The starting design is an antibody Fv that sits against a helix and its flanking loops on a putative transcriptional regulator from Bacillota. All structures and outcomes here come from computational prediction, and none has been measured in a lab.

Target: MQKRRNFFSACRKKKGKQKEVAKDLGISEVYVRMIENGTFNPGRDLMFKMSRYFDEPIEILFPDLYGSREKH

Starting design: VH: EVQLVESGGGLVRPGRSLRLSCTVSGFTFSDYMMSWVRQAPGKGLEWISFIMNKLDSYTKEYAASVKGRFTISRDDSKNIAYLQMNSLKTEDTAVYYCTRVDLEGPGANVNTGMDVWGQGTTVTVSS VL: DIQMTQSPSSLSASVGDRVTITCRTSQDTTGVIAWYQQKPGKAPKLLIFDISKLATGVPSRFSGSGSGTVFTLTISSLQPEDFAAYYCQQLQNSQFTFGQGTRLEIK

Predicted structure:
């Protein structure tokens, strides 16, 4: 059910290592890792911050959270 | 030397409220995620809630069985974690454990082990 | 909903035996598995974290392995103090989840 967020992972790798991206976002490295792995879901404010940081829509970064709500 | 000590358990009637405290010592409390786990008499372990540290905005989560009724919080200056339990039900009768979670781990994996547990405090919800 | 199912629910074994306890998740997950030991009247104690890593002070006769949906805890040579309840646990979808437990008894 919960799926790894492969597009998020690709975007993150373009920006740097998990530690560097965590510093840029002002959160822990483990929180970035949990979000990237699909283990954890970011809150609304962090989700939009990540969308701006990666310059990608939230539905593309988090398809497991937004893509599935519109499908039947 | 590392210790978690729960307090605040007792006997209460259904519909009432109770606040549990978890006092910590022997480590830097502000570095860790904290969690509550309960165990009903003769039953297995049930996770209740966690709260992340300040760096991760004190992000909180709850099990579905308690969401909307229980509130987790922490006071890093006092080294105390709290569980506010409202609208208690007989099904909430359990030993409640405070736990420490060290999320830091190697590589691509996350350490999700609860490496320190308190002795527990008993909550009995009965008419 | 991710569920964790342990097998067996109970097990009788002798000192010196090799035993294996299995934890199965209901779906393929990226969660990380931990294992706990609990003796009667006591708080649980962490044995294994990150699928296979021993917690501090845990004897080397305990080991963990697995991937995908199936994970195992193995005790290579049972000691008298190993008779206890055992639980697996993961964090997935922002939820900690425990297996229902396995009771290991002396034969």
């Amino acid at each position: 059910m919960q799926k790894r967020r492969n597009f998020f992972s690709a975007c993150r790798k373009k920006k740097g290592k998990q530690k560097e991206v965590a510093k840029d976002l002002g959160i822990s490295e483990v929180y970035v890792r949990m979000i990237e792995n699909g283990t954890f879901n970011p809150g609304r404010d962090l989700m939009f911050k990540m969308s701006r940081y990666f310059d990608e829509p939230i539905e593309i970064l988090f398809p497991d959270l937004y893509g599935s709500r519109e499908k039947h | 030397e590392v210790q978690l000590v729960e307090s605040g358990g007792g006997l209460v009637r259904p519909g009432r409220s109770l606040r549990l405290s978890c006092t910590v010592s022997g480590f830097t409390f502000s570095d860790y995620m904290m969690s509550w786990v309960r165990q009903a008499p003769g039953k297995g372990l049930e996770w209740i809630s966690f709260i992340m540290n300040k760096l991760d905005s004190y992000t909180k989560e709850y099990a579905a069985s308690v969401k909307g009724r229980f509130t987790i919080s922490r006071d890093d200056s006092k080294n105390i974690a709290y569980l506010q339990m409202n609208s208690l039900k007989t099904e909430d009768t359990a030993v409640y454990y405070c736990t420490r979670v060290d999320l830091e781990g190697p590589g691509a994996n996350v350490n999700t082990g609860m490496d320190v547990w308190g002795q527990g405090t008993t909550v009995t919800v009965s008419s | 909903d991710i569920q964790m199912t342990q097998s067996p629910s109970s097990l009788s074994a002798s000192v010196g035996d090799r035993v294996t306890i299995t934890c199965r998740t209901s779906q393929d997950t990226t969660g990380v598995i931990a294992w706990y030991q609990q003796k009667p009247g006591k708080a649980p104690k962490l044995l294994i974290f990150d699928i296979s890593k021993l917690a501090t002070g845990v004897p080397s006769r305990f080991s963990g392995s697995g991937s995908g949906t199936v994970f195992t805890l193995t005790i290579s040579s049972l000691q008298p103090e190993d008779f206890a309840a055992y639980y697996c646990q993961q964090l997935q979808n922002s939820q900690f989840t425990f297996g229902q437990g396995t009771r290991l008894e002396i034969k």

Numbering runs sequentially along each chain. Binder residues are marked VH or VL, and unmarked ones belong to the target. In CDR-H2, VH L55 and VH D56 meet the loop at S28, while VH F50, VH M52 and VH T59 gather around F40. In CDR-H3, VH L103 and VH V110 cover V30 and M34 on the helix. The light chain supplies hydrogen bonds along the stretch from N37 to N41.

What happens in round 1, with VH D56Y + VH T59F + VH A108L? The aspartate hydrogen-bonds to the side chain and backbone of S28 and rests against Y31. The threonine contacts F40, and the alanine grazes R33.

Result: The variant is predicted to bind far worse, and no reliable pose emerges. Losing the S28 bonds may be responsible, though any of the three larger side chains could crowd the interface.

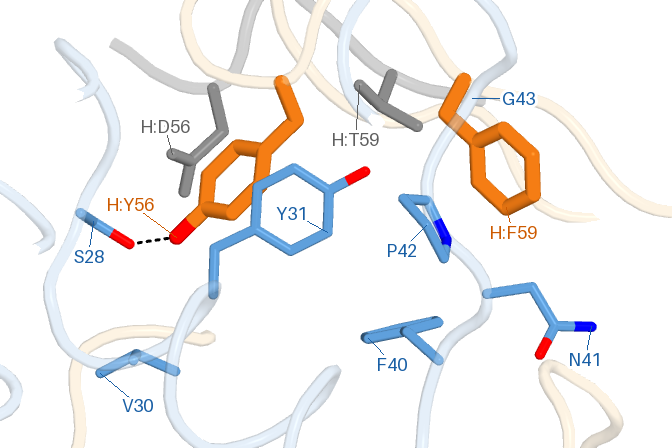
VH D56Y + VH T59F near S28, Y31 and F40, with old side chains gray, new ones orange and target residues blue. These views use one predicted model apiece and draw its polar contacts as dashes; the description keeps to bonds found in a majority of the models.

How does round 2 fare with VH L55R + VH D56S + VL D28G? The leucine lies against I27 and S28, VH D56 holds S28, and VL D28 only brushes Q2.

Result: Predicted binding is far worse, with no dependable placement. Serine adds no bulk, so VH position 56 may need aspartate's particular reach and charge, although the neighbouring arginine is also a suspect.

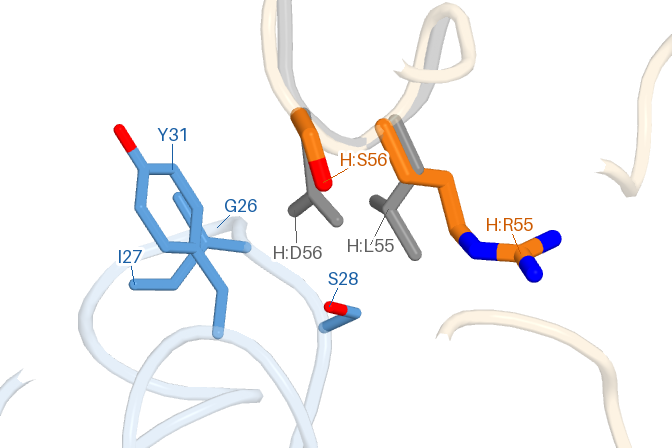
VH L55R + VH D56S, laid onto the parent's pose beside I27, S28 and Y31.

What about VH D56W + VL N93H + VL S94L in round 3? Besides the aspartate at S28, this replaces two CDR-L3 residues that hydrogen-bond to T39 and N41. The serine also touches F40.

Result: This design is predicted to bind far worse, and its pose is uncertain. Disturbing polar contacts at both ends of the site is probably too much.

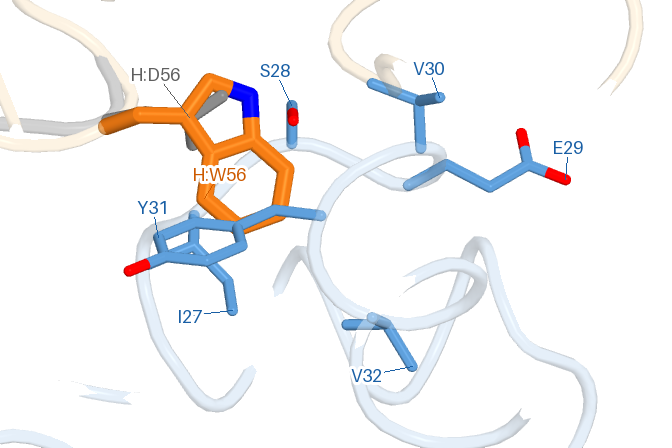
VH D56W, placed on the parent's pose near S28, V30 and Y31.

Where does round 4 lead, with VH N109G + VL L91I + VL S94N? The asparagine skims R33, the leucine leans on T39, and the serine bonds to the backbone at T39 and N41 while touching F40.

Result: It is predicted to bind better and becomes the parent sequence. VL I91 now contacts F40, and VL N94 lies against N41, keeping the bond to its backbone. VH G109 still skims R33. The CDR-L3 hydrogen bonds to G38 and T39 drop out, so a better fit around F40 and N41 may outweigh them, but no single change can claim the gain.

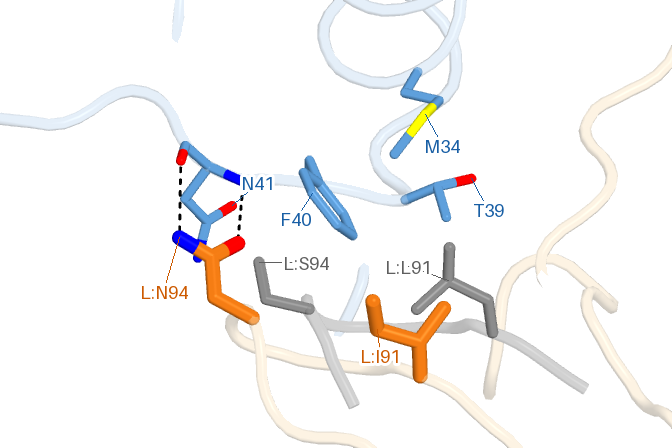
VL S94N + VL L91I beside T39, F40 and N41.

What do VH L103F + VL Q27F + VL N93Y do in round 5? The leucine covers V30 and M34, the glutamine hardly reaches M1, and the asparagine hydrogen-bonds to N41.

Result: Predicted binding is essentially unchanged, and the parent sequence stays. VH F103 adds F40 to its contacts, while VL F27 finds no stable partner. VL Y93 makes a backbone bond with T39, touches N41 and L65, and hydrogen-bonds to D64. These extra contacts do not translate into a gain.

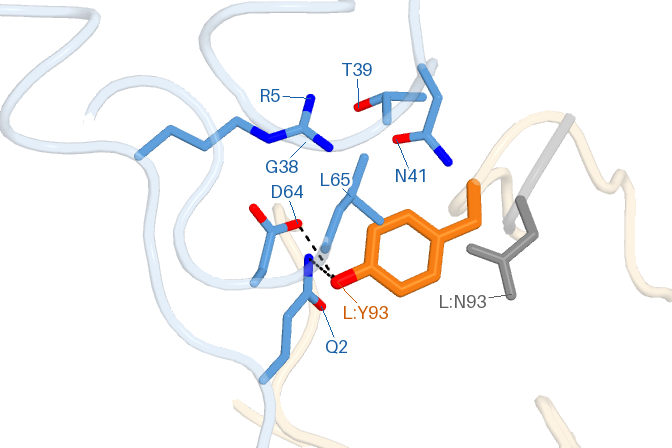
VL N93Y with T39, N41, D64 and L65.

In round 6, what follows from VH L55Q + VL Q92N + VL N94L? The old residues contact I27 and S28, Q2, and N41, respectively.

Result: The complex loses any trustworthy pose, and the design is predicted to bind far worse. Leucine's side chain cannot hydrogen-bond to N41, and glutamine may be a poorer partner for nonpolar I27.

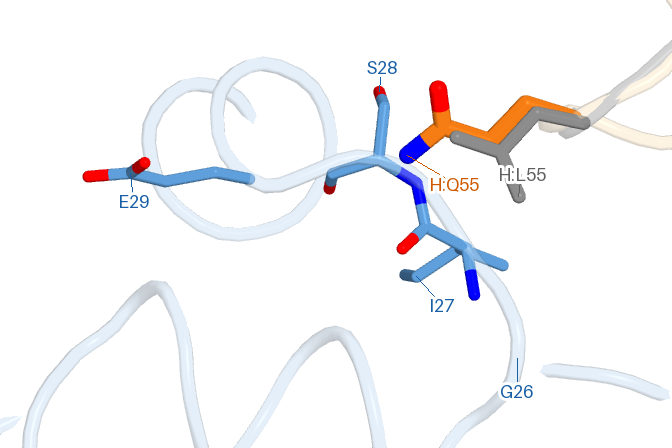
VH L55Q, overlaid on the parent's pose by G26, I27 and S28.

How does CDR-H3 take VH L103I + VH A108E + VH V110N in round 7? The leucine sits on V30 and M34, the valine on R33 and M34, and the alanine just reaches R33.

Result: Binding is predicted to be far worse. VH I103 has no lasting contact, VH N110 hydrogen-bonds to N37, and VH E108 forms a salt bridge with R12 and touches Q18. The new polar contacts apparently cannot replace nonpolar cover over the helix.

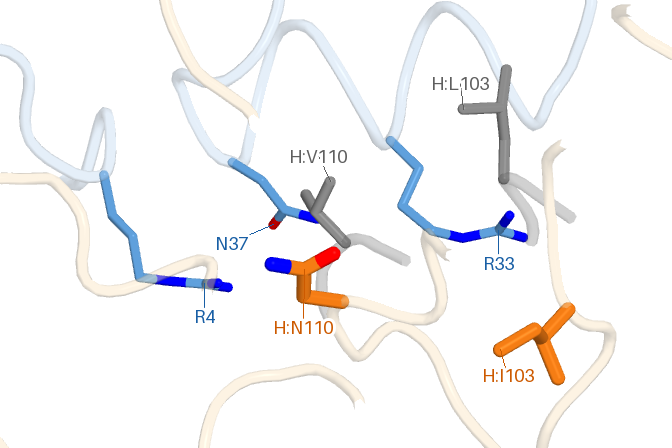
VH V110N + VH L103I near R33 and N37, with the old binder laid onto the new pose.

What would you expect in round 8 from VH L55E + VH A108S + VH G109D? The leucine rests on I27 and S28, and the other two lie at the edge of R33.

Result: The variant is predicted to bind worse. All three positions keep similar contacts, and the aspartate forms no salt bridge with R33. VL I91 gains T39, but VH L103 loses M34. That loss, or the cost of unpaired charges, may explain the decline.

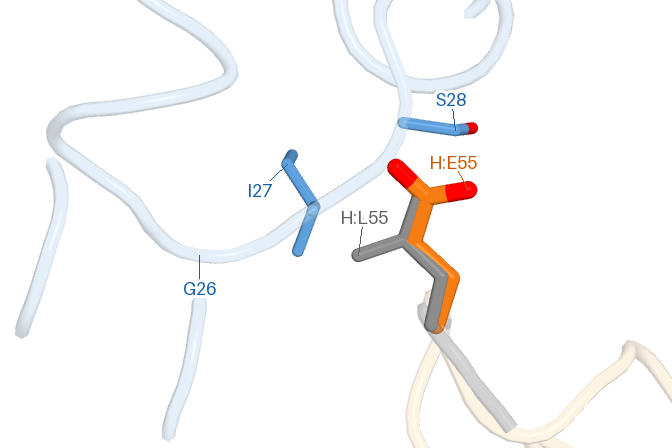
VH L55E alongside G26, I27 and S28.

Round 9 brings VH M52T + VH A108L + VL N93P, so what happens? The methionine spans Y31 and F40, the alanine grazes R33, and the asparagine bonds to N41.

Result: It is predicted to bind far worse, without a credible pose. Threonine is probably too short to span both rings, and proline may distort CDR-L3.

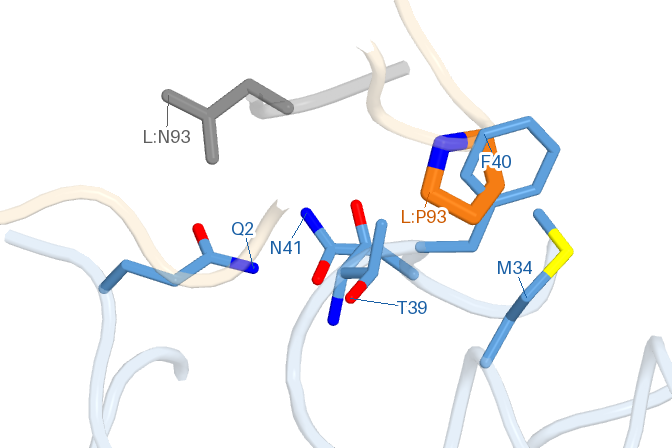
VL N93P, set on the parent's pose near T39, F40 and N41.

What comes of VH L103R + VH T112A + VL I51V in round 10? The leucine covers V30 and M34, while neither of the others consistently touches the target.

Result: This variant is predicted to bind better and takes over as the parent sequence. VH R103 still contacts V30 and M34, plausibly through the nonpolar stem of its side chain. The other two remain out of steady contact, so the changed positions offer no clear explanation. An indirect effect on loop shape is possible.

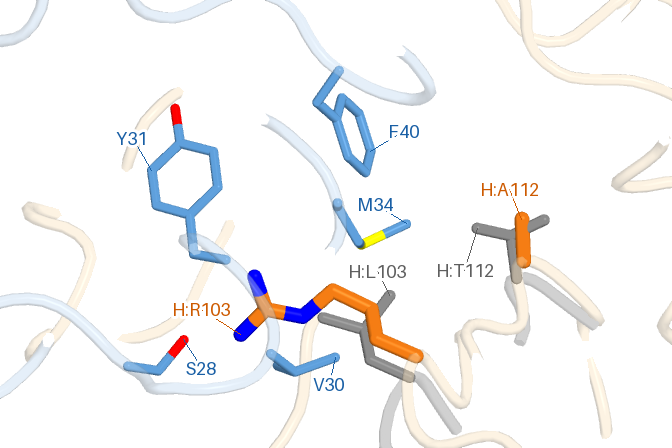
VH L103R + VH T112A with V30, Y31 and M34.

How do VH D56R + VH V110I + VL T29S play out in round 11? The aspartate holds S28 and touches Y31, the valine meets R33 and M34, and the threonine brushes Q2.

Result: Far worse binding is predicted, and the placement is unresolved. Reversing the charge beside S28 seems the likeliest cause, though the two milder changes may contribute.

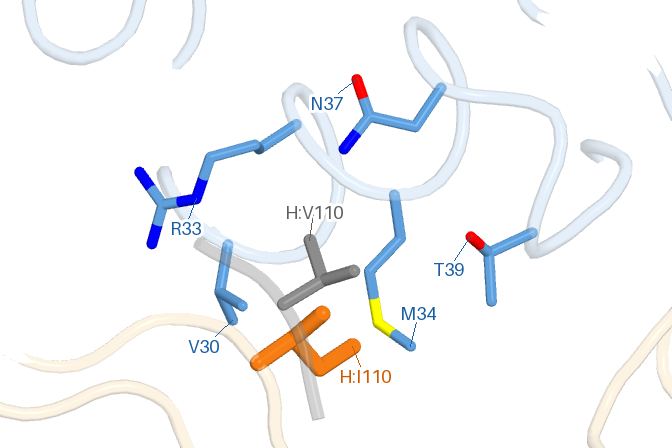
VH V110I, laid onto the parent's pose by V30, R33 and M34.

And round 12, with VH L55N + VH D56G + VH V110Y? The first two residues meet the S28 loop, and the valine lies against R33 and M34.

Result: The design is predicted to bind far worse, with no reliable pose to inspect. Glycine removes the side chain that holds S28, and tyrosine may be too large for the valine's place.

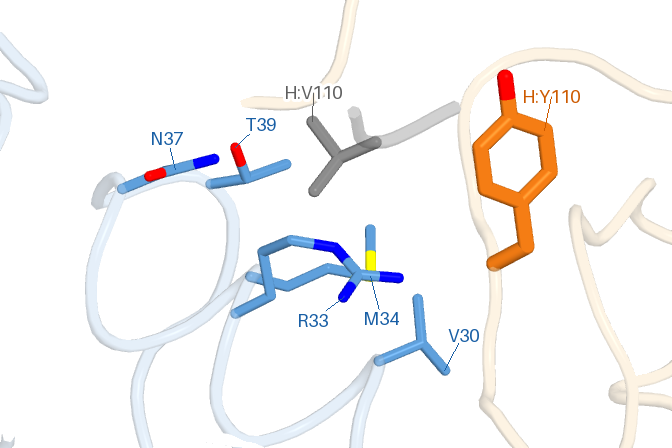
VH V110Y, overlaid on the parent's pose near R33, M34 and N37.

What does round 13 yield with VH G109N + VH N111I + VL D28P? In this parent sequence the glycine's backbone bonds to R33, the asparagine skims M34, and the aspartate grazes M1 and Q2.

Result: It is predicted to bind worse. VH N109 keeps the backbone bond, and VH I111 settles against M34 and F40. However, VH F50 loses F40, VH R103 loses M34, and VH E104 loses its salt bridge with R33. The isoleucine may be displacing established contacts.

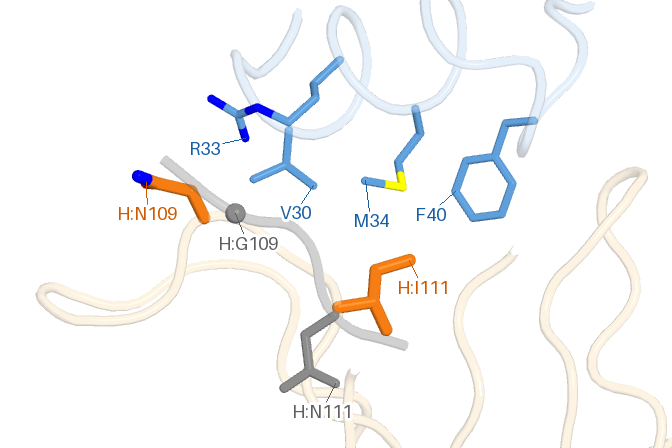
VH G109N + VH N111I by R33, M34 and F40, with the old binder placed on the new pose.

What is the effect of VH L55I + VH A108I + VL T30N in round 14? The leucine contacts I27 and S28, the alanine's backbone bonds to R33, and the threonine lightly touches Q2 and N37 through T39.

Result: Predicted binding is far worse, and the pose moves. Neither isoleucine holds a contact, VL N30 only grazes N37, and VH R103 leaves V30 and M34. Branching close to the backbone may suit one or both heavy-chain loops poorly.

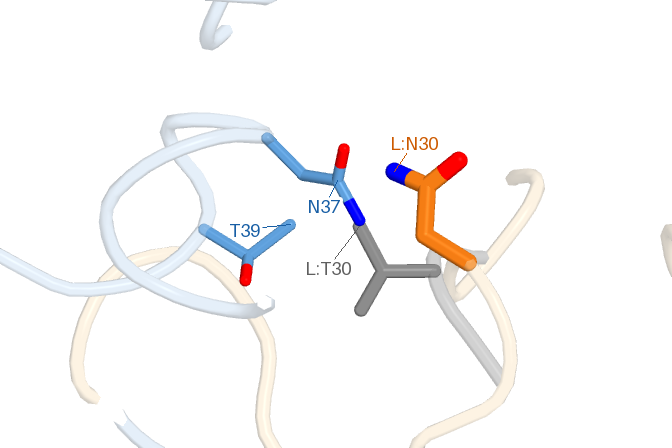
VL T30N near N37 and T39, with the old binder overlaid on the new pose.

In round 15, how do VH F50A + VH E104V + VL N93L fare? The phenylalanine meets F40, the glutamate touches V30 and pairs with R33, and the asparagine now only brushes N41.

Result: The Fv is predicted to bind far worse and sits differently. VH A50 loses F40, and VH V104 merely skims G26 and I27, while VL L93 touches Q2 and makes a backbone bond with T39. Removing an aromatic contact and a salt bridge together probably frees the heavy chain to slide.

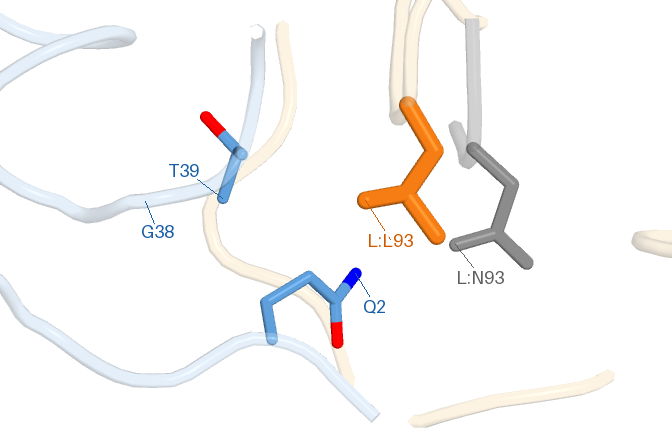
VL N93L beside Q2, G38 and T39, with the old binder set on the new pose.

What about round 16 and VH L55A + VH A108L + VL T30Y? The leucine leans on I27 and S28, the alanine bonds to R33 through its backbone, and the threonine sits loosely by Q2 and N37 through T39.

Result: Worse binding is predicted, with a shifted pose. VH L108 keeps the backbone bond and VL Y30 reaches R4, but VH A55 scarcely meets the target loop. Alanine may simply be too short there.

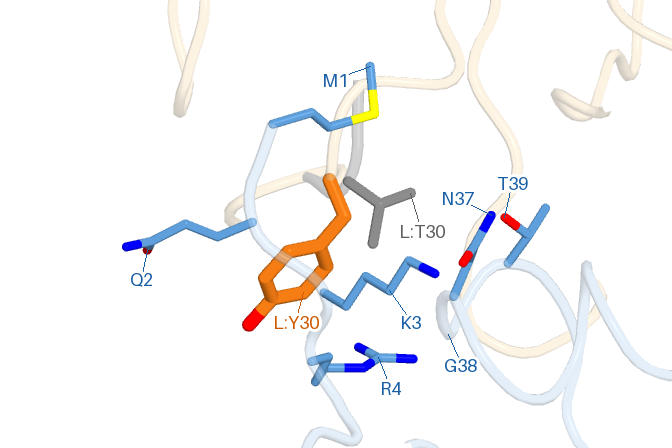
VL T30Y with Q2, R4 and N37.

What happens with VH D56V + VL T30L + VL I91L in round 17? The aspartate engages S28 and Y31, the threonine makes only glancing contacts, and the isoleucine rests on F40.

Result: It is predicted to bind far worse, and no pose is convincing. The starting design tolerates VL L91, so suspicion falls mainly on valine's inability to hydrogen-bond to S28 through its side chain.

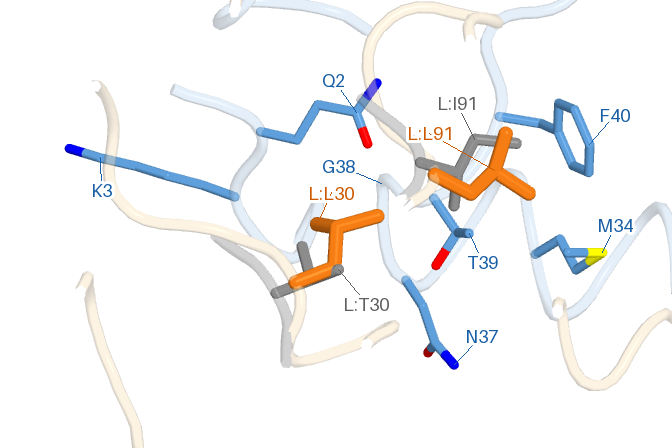
VL T30L + VL I91L, laid onto the parent's pose near N37, T39 and F40.

The best design overall comes from round 10 and is predicted to bind far better than the start, with moderate confidence in its modelled interface. It carries VH L103R + VH N109G + VH T112A + VL I51V + VL L91I + VL S94N.

Final design: VH: EVQLVESGGGLVRPGRSLRLSCTVSGFTFSDYMMSWVRQAPGKGLEWISFIMNKLDSYTKEYAASVKGRFTISRDDSKNIAYLQMNSLKTEDTAVYYCTRVDREGPGAGVNAGMDVWGQGTTVTVSS VL: DIQMTQSPSSLSASVGDRVTITCRTSQDTTGVIAWYQQKPGKAPKLLIFDVSKLATGVPSRFSGSGSGTVFTLTISSLQPEDFAAYYCQQIQNNQFTFGQGTRLEIK

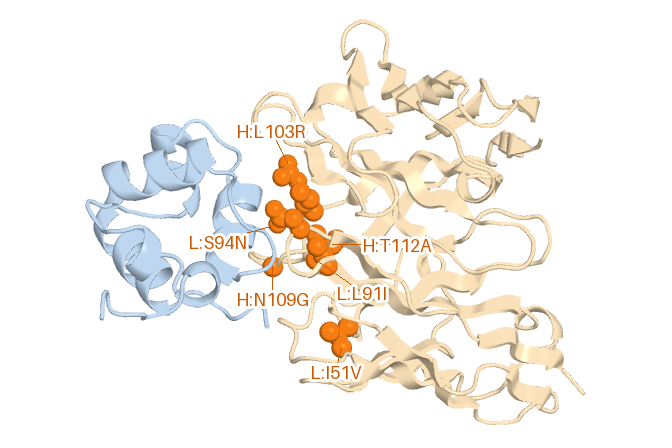
The whole final complex, with the target pale blue, the binder pale orange and side chains that differ from the start as orange spheres.

So what does this target want from a binder? Because the changes come in groups, each preference is an inference. At the S28 loop, the predictions favor VH L55 for nonpolar contact and VH D56 for hydrogen bonding. Every variant that replaces either fares worse, and none without the aspartate has a reliable pose. Around F40, they favor an aromatic and aliphatic cluster of VH M33, VH F50, VH M52 and VL I91, with polar VL N94 bonding to the backbone of N41.

On the helix, they favor a side chain able to cover V30 and M34 from VH position 103, where leucine, phenylalanine and arginine all serve and the best design has arginine. Compact VH V110 lies against R33 and M34, and VH E104 pairs with the charge of R33. Small VH A108 and VH G109 offer their backbones to that same arginine.

The predictions argue against enlarging those compact CDR-H3 residues, trimming the cluster around F40, or putting leucine at VL position 94. They also give little reward for new contacts at the rim, especially when the hold on S28, M34 or F40 loosens in exchange.